Side-chain variants of an antibody Fv against an anti-sigma factor antagonist

A protein surface that mixes nonpolar side chains with hydroxyl groups and charges poses a problem of balance: a binder must cover it closely while making up for the water that its polar groups lose. The site considered here, formed by helices and adjoining loops of an anti-sigma factor antagonist from Actinomycetes, is such a surface, and the binder is an antibody Fv. All structures and outcomes below come from computational prediction and assessment of the interface, and none is measured.

Target sequence: MELSLATRVVAAHTVLEVGGEVDVYTAPKLRERIGELLESGVTAVVVDLARVDFMDSTGLGVLVGAQRRARTAGATFGVVCSRESLLKIFRITALDQVLPLYPSVDAATAS

Starting design: VH: EVQLVQSGAEVKKPGSSVKVSCKASGGKISRLFISWVRQAPGQGLEWMGVIASLNGIKNYAQKFQGRVTITADESTSTAYMELSSLRSEDTAVYYCARLILFYDVLDYWGQGTLVTVSS VL: NFMLTQPHSVSESPGKTVTISCTRSSGSIRSSYVQWYQQRPGSAPTTVIYENSKRPSGVPDRFSGSIDSSSNSASLTISGLKTEDEADYYCQSLSDTKLILVFGGGTKLTVL

The predicted pose of the binder on its target:
């Protein structure tokens, strides 16, 4: 039940690296961290899920909410996901049609 | 810890509707995938549908499309399954269960609600 | 869409080992995880296996799950069979492409 969060800058994007489990106990920390980035005035946020081992409906909700907050703040928002188990979840829920998904940080930051 | 408590048994006439409730304690219903499964006497488990109201996601088994409506009320932390145009073969125990989509599993089940359809 | 087929019943003596099969009709058994539920009369089902072979906390290690690509099936194996294991057992998978759950028809386990 451990969540790790780290940020780095890649090609004028702020990349939030997420690791561990995103569930009802940890999702508030992820939501808060994204909120802090948007309030600090960054204009391009990428959430990197490469090290996420588990995500439930609470975690999915945080990502959808983060996209809405980014849009309101005039920031771009992208999600990096290459793990098939998470890609299945996005596909089955049709969130792959709502969230900008990229296979890598390089792809998410190329524009 | 999430617990799911369902409404009590019901006796219905053919052609009517039933609405079964499923109250989540220990968590908000809007943050859960709630699936509905029924079991006719002496029969197996039959999936009916699923809701996750936070994400606006609903899906129904094709067999029940047009007769089933699954909803959730965040203010009371309660999911509902309504089945219309009841007939005798709809006599069953109706379960709600939490779906953990990451693991593909129904990990917590309600106690079941017996719905009897008889003339 | 696919179906999951289970034997209607199996029986075995206390102390012995029983295996319940779950065969997928189309597409690969490896495309989705297989879960197993135990249901005693008058009770809601409970999980004994998820993700093909994992046991929830509290489930004895004499319950095991496996999958076999050559027969396109999953198996629930119960060793050291006890009379309390007498129940109905269901396999279940999630569709690869839609939010749809598929249950097997169920297997009645009798412990003689």
């Amino acid at each position: 039940m451990e969540l790790s969060l780290a940020t780095r800058v890649v090609a004028a994007h702020t990349v939030l690296e997420v690791g561990g489990e995103v569930d009802v106990y940890t999702a508030p920390k992820l939501r808060e961290r994204i909120g802090e980035l948007l309030e600090s005035g960054v204009t391009a946020v990428v959430v990197d899920l490469a090290r996420v081992d588990f995500m439930d409906s609470t975690g999915l909700g945080v990502l959808v909410g983060a996209q809405r907050r980014a849009r309101t703040a005039g920031a771009t928002f992208g999600v990096v996901c290459s793990r098939e188990s998470l890609l299945k979840i996005f596909r089955i829920t049709a969130l792959d049609q709502v969230l900008p998904l990229y296979p890598s940080v390089d792809a998410a930051t190329a524009s | 810890e999430v617990q799911l408590v369902q409404s009590g048994a019901e006796v219905k006439k053919p052609g009517s509707s039933v609405k079964v409730s499923c109250k989540a304690s220990g968590g908000k219903i809007s943050r859960l995938f709630i699936s509905w499964v029924r079991q006719a006497p002496g029969q197996g488990l039959e999936w009916m549908g699923v809701i996750a109201s936070l994400n606006g996601i609903k899906n129904y088994a094709q067999k029940f499309q047009g007769r089933v409506t699954i909803t959730a009320d965040e203010s009371t932390s309660t999911a509902y399954m309504e089945l219309s145009s009841l007939r005798s073969e709809d006599t069953a125990v109706y379960y709600c269960a939490r779906l953990i989509l990451f693991y593909d599993v129904l990990d917590y089940w309600g106690q079941g609600t017996l719905v009897t359809v008889s003339s | 869409n696919f179906m999951l087929t289970q034997p209607h019943s199996v029986s075995e003596s206390p102390g012995k080992t029983v295996t319940i099969s779950c065969t997928r009709s189309s597409g690969s058994i490896r495309s989705s995880y297989v879960q197993w539920y135990q249901q005693r009369p008058g009770s809601a089902p409970t999980t004994v296996i998820y993700e093909n072979s994992k046991r929830p906390s509290g489930v004895p290690d004499r319950f095991s799950g496996s999958i076999d690509s050559s027969s396109n099936s999953a198996s629930l194996t119960i060793s050291g069979l006890k009379t309390e294991d007498e129940a109905d057992y269901y396999c279940q998978s999630l569709s690869d492409t839609k939010l749809i759950l598929v249950f097997g028809g169920g297997t009645k386990l009798t412990v003689l």

Residues are numbered sequentially along each chain, without an antibody numbering scheme. Binder residues are labelled heavy or light. Each trial is compared with the working design, the best variant up to that point, which at first is the starting design.

Trial 1 makes the mutation heavy I100N, and the binder is predicted to underperform the working design. Heavy Ile100, in CDR-H3, rests against target Phe54, whereas the asparagine variant cannot be placed reliably on the target. A polar amide is probably a poor substitute for a hydrocarbon side chain beside an aromatic ring.

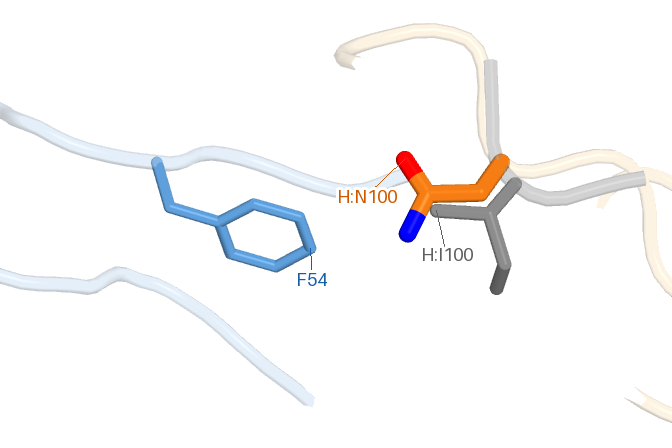
Heavy I100N beside target Phe54, with the old side chain in gray, the new one in orange and target residues in blue. The close-ups each come from a single predicted structure, whose polar contacts are dashed; only those that persist from model to model count as bonds in the text.

Trial 2, light S31Y, seems neutral for predicted binding. Light Ser31, in CDR-L1, has no consistent contact with the target at this stage, and the tyrosine variant has no well-defined binding position, so the structures say little about the result. Serine stays.

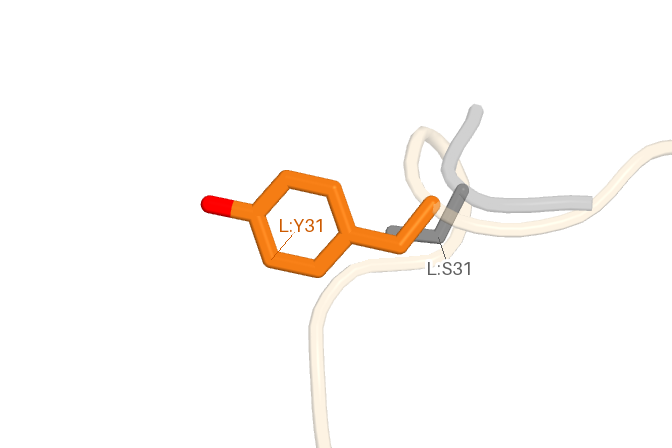
Light S31Y, with no target residue near enough to be drawn.

For heavy F102V in trial 3, predicted binding is down. Heavy Phe102, in CDR-H3, spans target Asp53 and Phe54 in a loop and target Leu86 and Ile89 in a helix. The valine variant gives no dependable complex, and its short side chain is presumably unable to bridge the two elements.

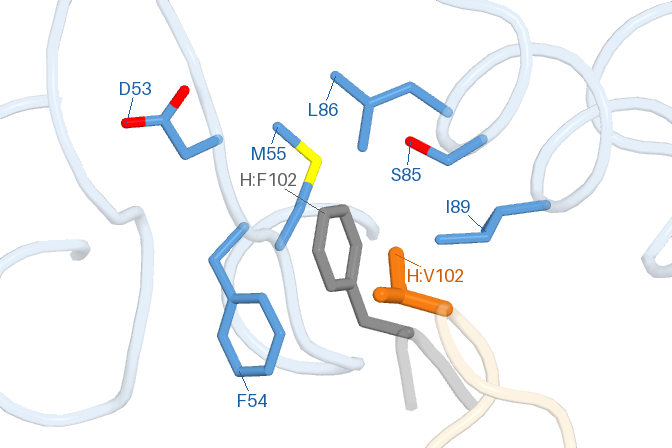
Heavy F102V among target Asp53, Phe54, Leu86 and Ile89.

With heavy Y103E in place in trial 4, the binder is expected to fall behind the working design. Heavy Tyr103 is another CDR-H3 residue lying against target Phe54, and the glutamate variant has no settled placement. Exchanging a ring for a carboxylate probably removes packing surface and adds a charge that is costly to bury.

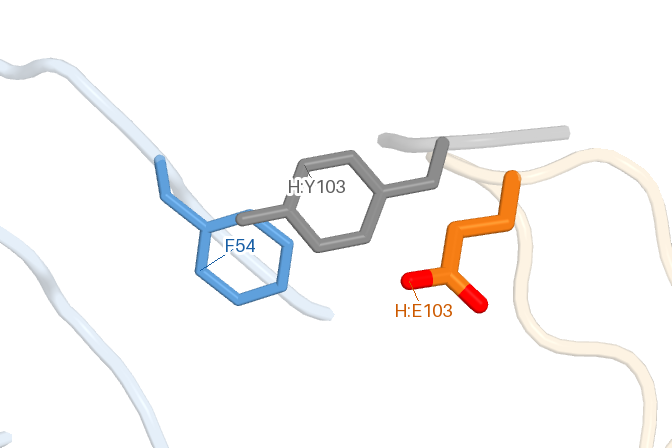
Heavy Y103E next to target Phe54.

Trial 5, heavy Y103L, seems to hurt predicted binding. Leucine offers target Phe54 a nonpolar partner in place of the tyrosine ring, yet the complex is again uncertain. Together with the glutamate result, this suggests that the position needs the shape or reach of tyrosine, and that nonpolar character alone is not enough.

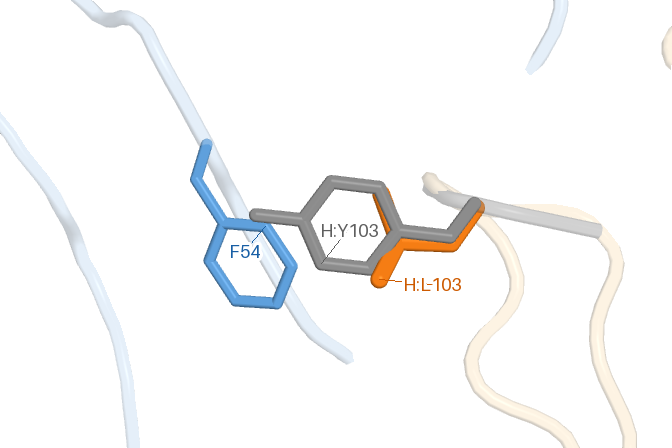
Heavy Y103L next to target Phe54.

Trial 6 combines heavy L32H with heavy F102L, and computed binding is down. Before the change, heavy Leu32 in CDR-H1 only grazes target Ser57, while heavy Phe102 makes its broad contact across loop and helix. Neither new side chain can be located with confidence. Loss of the ring is a plausible cause, but the effects of the two mutations cannot be separated.

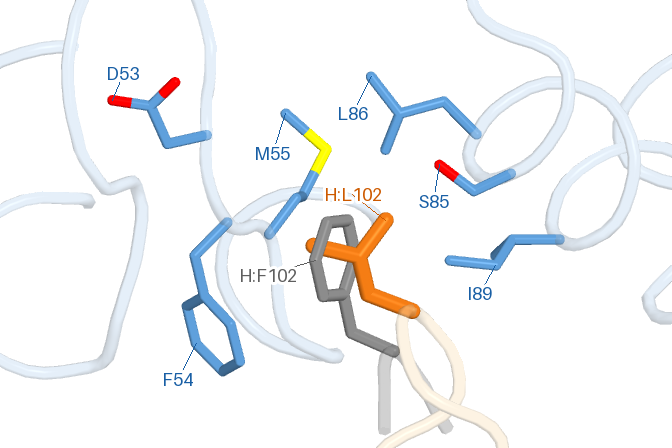
Heavy F102L among target Asp53, Phe54, Leu86 and Ile89.

Carrying heavy F33Y in trial 7, the binder is predicted to do worse than the working design. Heavy Phe33, in CDR-H1, sits against target Ser57 and Thr93. Tyrosine adds only a hydroxyl group, which may lack room or a hydrogen-bonding partner there, although the variant's structure is too uncertain to show this.

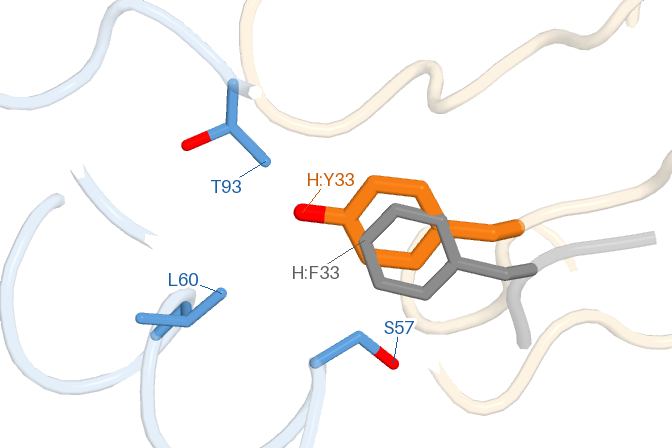
Heavy F33Y with target Ser57, Leu60 and Thr93.

Trial 8, heavy F33H, appears to weaken modelled binding. Histidine puts a smaller, more polar ring where phenylalanine meets target Ser57 and Thr93, and no reliable arrangement emerges. Both substitutions at this position are consistent with a preference for a fully nonpolar ring. The working design is still the starting design.

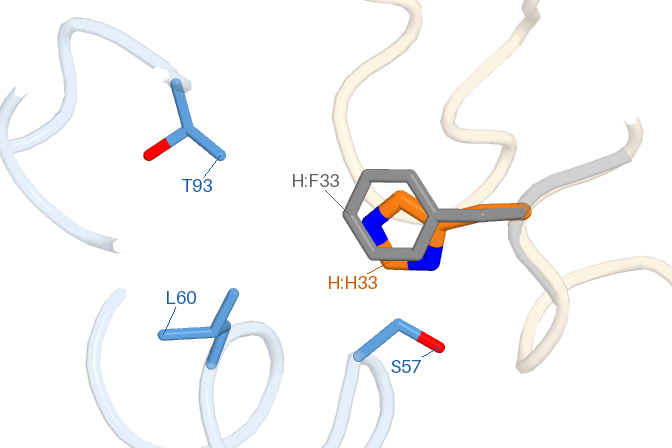
Heavy F33H, laid onto the earlier design's pose, with target Ser57, Leu60 and Thr93.

For heavy R31D in trial 9, predicted binding is up. Heavy Arg31, in CDR-H1, holds its positive charge close to that of target Arg31, which happens to share its number. Aspartate keeps the backbone hydrogen bond to target Ser57 and adds contact with target Thr58, while the backbone of heavy Leu32 also bonds to target Ser57. Relief of charge repulsion is a likely contributor. The mutation enters the working design.

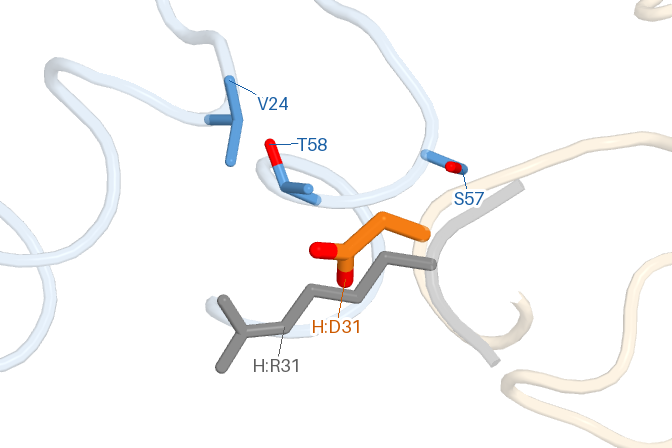
Heavy R31D with target Val24, Ser57 and Thr58.

With heavy F102I in trial 10, the binder is predicted to fall far short of the working design. Heavy Phe102 by now touches target Ser85 as well as Asp53, Phe54, Leu86 and Ile89, whereas the isoleucine variant finds no clear binding position. Every variant with valine, leucine or isoleucine here fares worse, which suggests that a branched aliphatic group cannot replace the broad, flat ring.

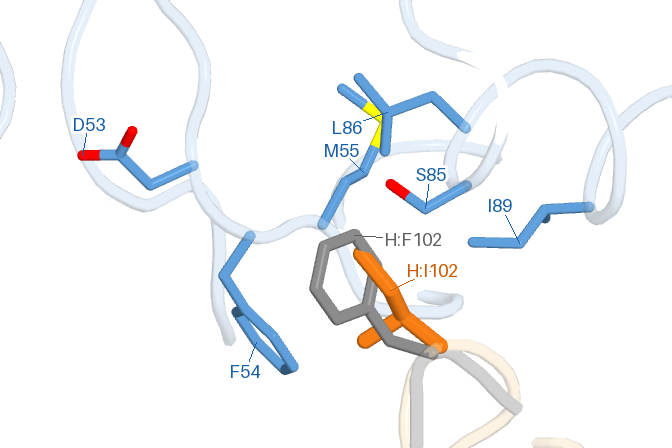
Heavy F102I among target Asp53, Phe54, Ser85, Leu86 and Ile89.

Trial 11, heavy D104E, seems to help predicted binding greatly. Both acids form a salt bridge from CDR-H3 to target Lys88, but glutamate is longer by one methylene group. Elsewhere, heavy Asn55 gains hydrogen bonds to the side chain and backbone of target Ser57, and the backbone of light Ser31 bonds to target Lys88. Heavy Asp31 and Leu32 lose their backbone bonds to target Ser57. The added reach may let the Fv settle more favorably while keeping the ion pair. Glutamate is carried forward.

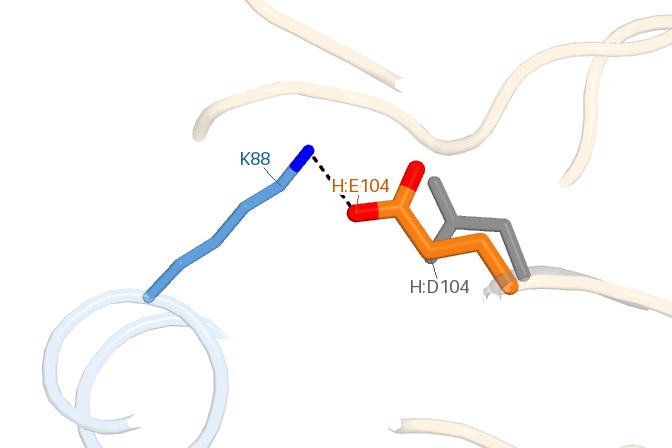
Heavy D104E beside target Lys88.

For heavy N55I in trial 12, computed binding is up. Heavy Asn55, in CDR-H2, hydrogen bonds to target Ser57 and to the backbone of target Ser57 and Gly61, and it leans on target Leu60. Isoleucine keeps only the leucine contact, and light Leu99 also loses its contact with target Ile92. These losses do not explain the gain, though a nonpolar side chain may be cheaper to bury beside leucine than an amide. The mutation is retained.

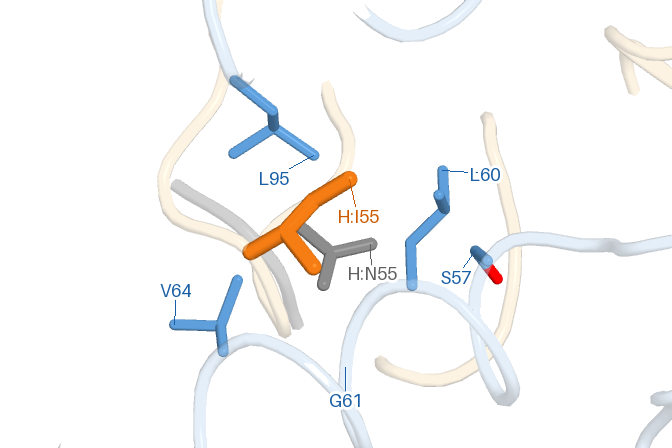
Heavy N55I with target Ser57, Leu60, Gly61, Val64 and Leu95.

With heavy D31L in place in trial 13, the binder is expected to underperform the working design. In this comparison, both residues touch target Thr58 and make the backbone bond to target Ser57, a bond that comes and goes between models. The contacts therefore do not distinguish them. Since aspartate outranks both arginine and leucine, its negative charge may suit the neighborhood of target Arg31. Aspartate stays.

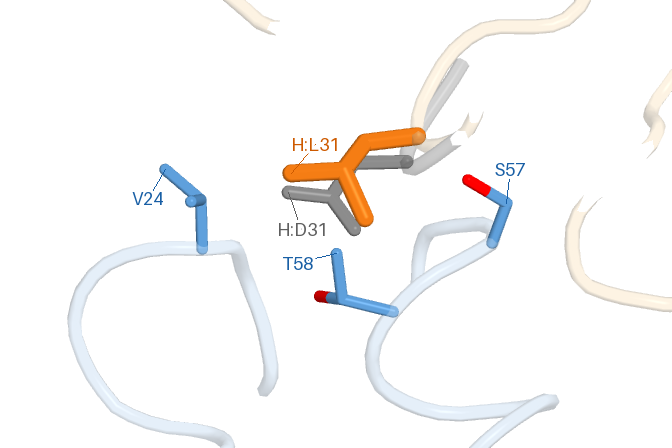
Heavy D31L with target Val24, Ser57 and Thr58.

Trial 14, light T97L, appears to leave predicted binding about the same. Threonine and leucine alike only brush target Arg91 and Ile92 from CDR-L3, although light Leu99 regains its contact with target Ile92. The position seems too peripheral for a larger nonpolar group to matter, and the mutation is not kept.

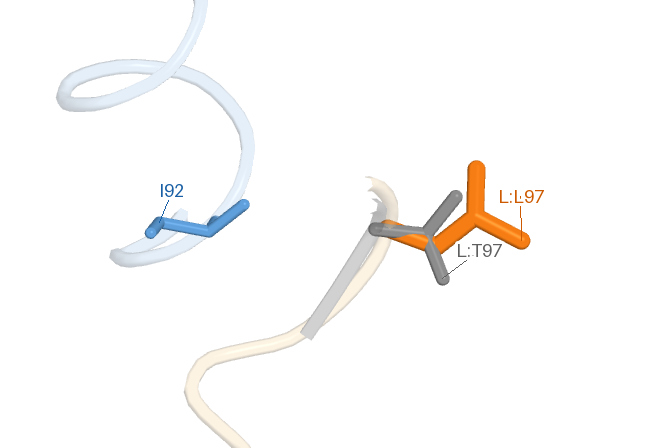
Light T97L near target Ile92.

Trial 15 pairs heavy L101I with light S31K, and modelled binding is up. Heavy Leu101, in CDR-H3, touches target Ile89 and Ile92, whereas isoleucine touches only the former. Light Lys31 keeps the bond that serine makes to target Lys88, which runs through the binder's backbone. Nearby, light Leu94 gains a backbone bond to target Lys88, and light Leu99 returns to target Ile92. The benefit may come from better seating of CDR-L3, but neither mutation can be credited alone. Both join the working design.

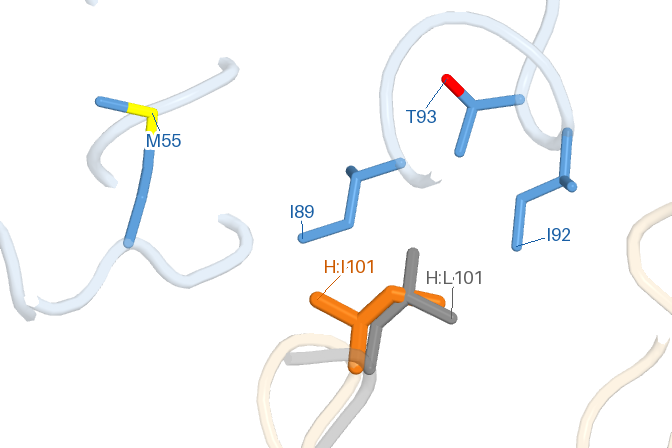
Heavy L101I with target Met55, Ile89, Ile92 and Thr93.

With heavy E104Q in trial 16, the binder is predicted to trail the working design. Glutamine has the length of glutamate without its charge, and the salt bridge to target Lys88 dwindles to a marginal contact. Light Leu94 also loses its backbone bond to that lysine and its packing against target Ile92. Read alongside the aspartate result, this implies that both charge and reach matter. Glutamate stays.

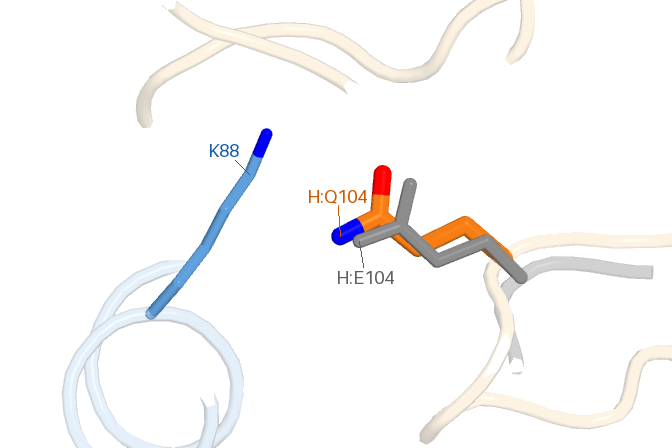
Heavy E104Q beside target Lys88.

Trial 17 repeats heavy F33H on the present working design, where it seems to hurt predicted binding. Heavy Phe33 now lies against target Ser57, Leu60 and Thr93, and histidine keeps only the serine contact. Heavy Ile55 picks up target Thr93 and Leu95, and heavy Asp31 makes its backbone bond to target Ser57, but these apparently do not make up for the nonpolar ring. Phenylalanine stays.

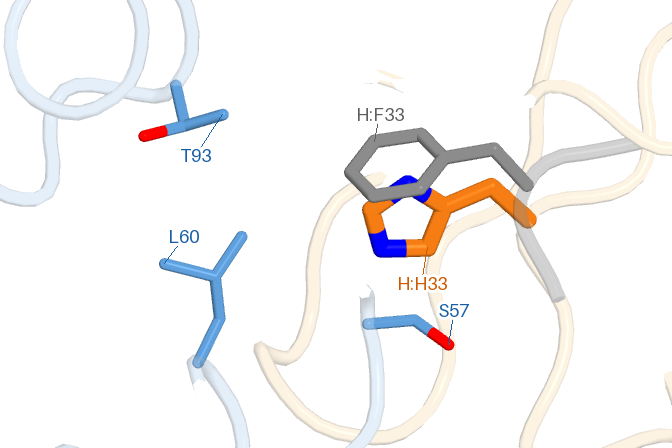
Heavy F33H with target Ser57, Leu60 and Thr93.

The best design overall is the one from trial 15, carrying heavy R31D, N55I, L101I and D104E together with light S31K. It is predicted to bind far better than the starting design, and its interface is modelled with confidence.

Final design: VH: EVQLVQSGAEVKKPGSSVKVSCKASGGKISDLFISWVRQAPGQGLEWMGVIASLIGIKNYAQKFQGRVTITADESTSTAYMELSSLRSEDTAVYYCARLIIFYEVLDYWGQGTLVTVSS VL: NFMLTQPHSVSESPGKTVTISCTRSSGSIRKSYVQWYQQRPGSAPTTVIYENSKRPSGVPDRFSGSIDSSSNSASLTISGLKTEDEADYYCQSLSDTKLILVFGGGTKLTVL

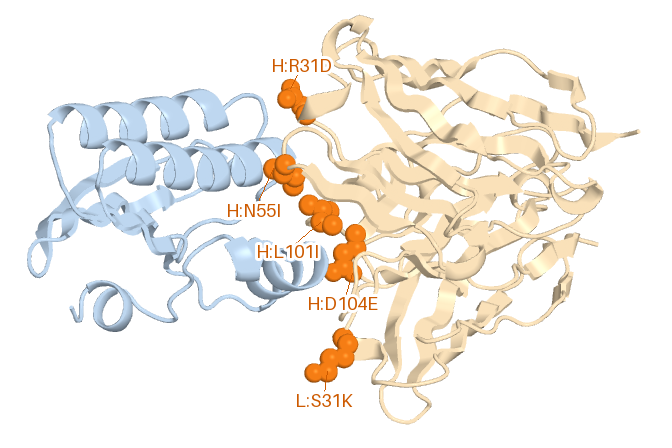
The whole final complex, with the target in pale blue, the binder in pale orange and the side chains that differ from the start as orange spheres.

Against this target, the predictions favor a nonpolar core built on CDR-H3. Heavy Phe102 spans the surface from target Asp53 and Phe54 to Leu86 and Ile89, heavy Ile100 and Tyr103 add to the cover of target Phe54, and heavy Ile101 meets target Ile89. The patch around target Leu60 and Thr93 is best served by phenylalanine at heavy position 33 and a nonpolar residue such as isoleucine at heavy position 55, with the unvaried heavy Ile57 alongside. Acids are favored at heavy position 104, where glutamate pairs with target Lys88, and at heavy position 31, where aspartate rests on target Thr58. The light chain adds hydrogen bonds to target Lys88 and Arg91, mostly from its backbone, and covers target Ile92 with light Leu94 and Leu99.

The predictions disfavor aliphatic replacements for the rings at heavy positions 102 and 103, and more polar side chains at heavy positions 33, 100 and 103. They also weigh against arginine or leucine at heavy position 31, and against shortening or neutralizing the acid that faces target Lys88.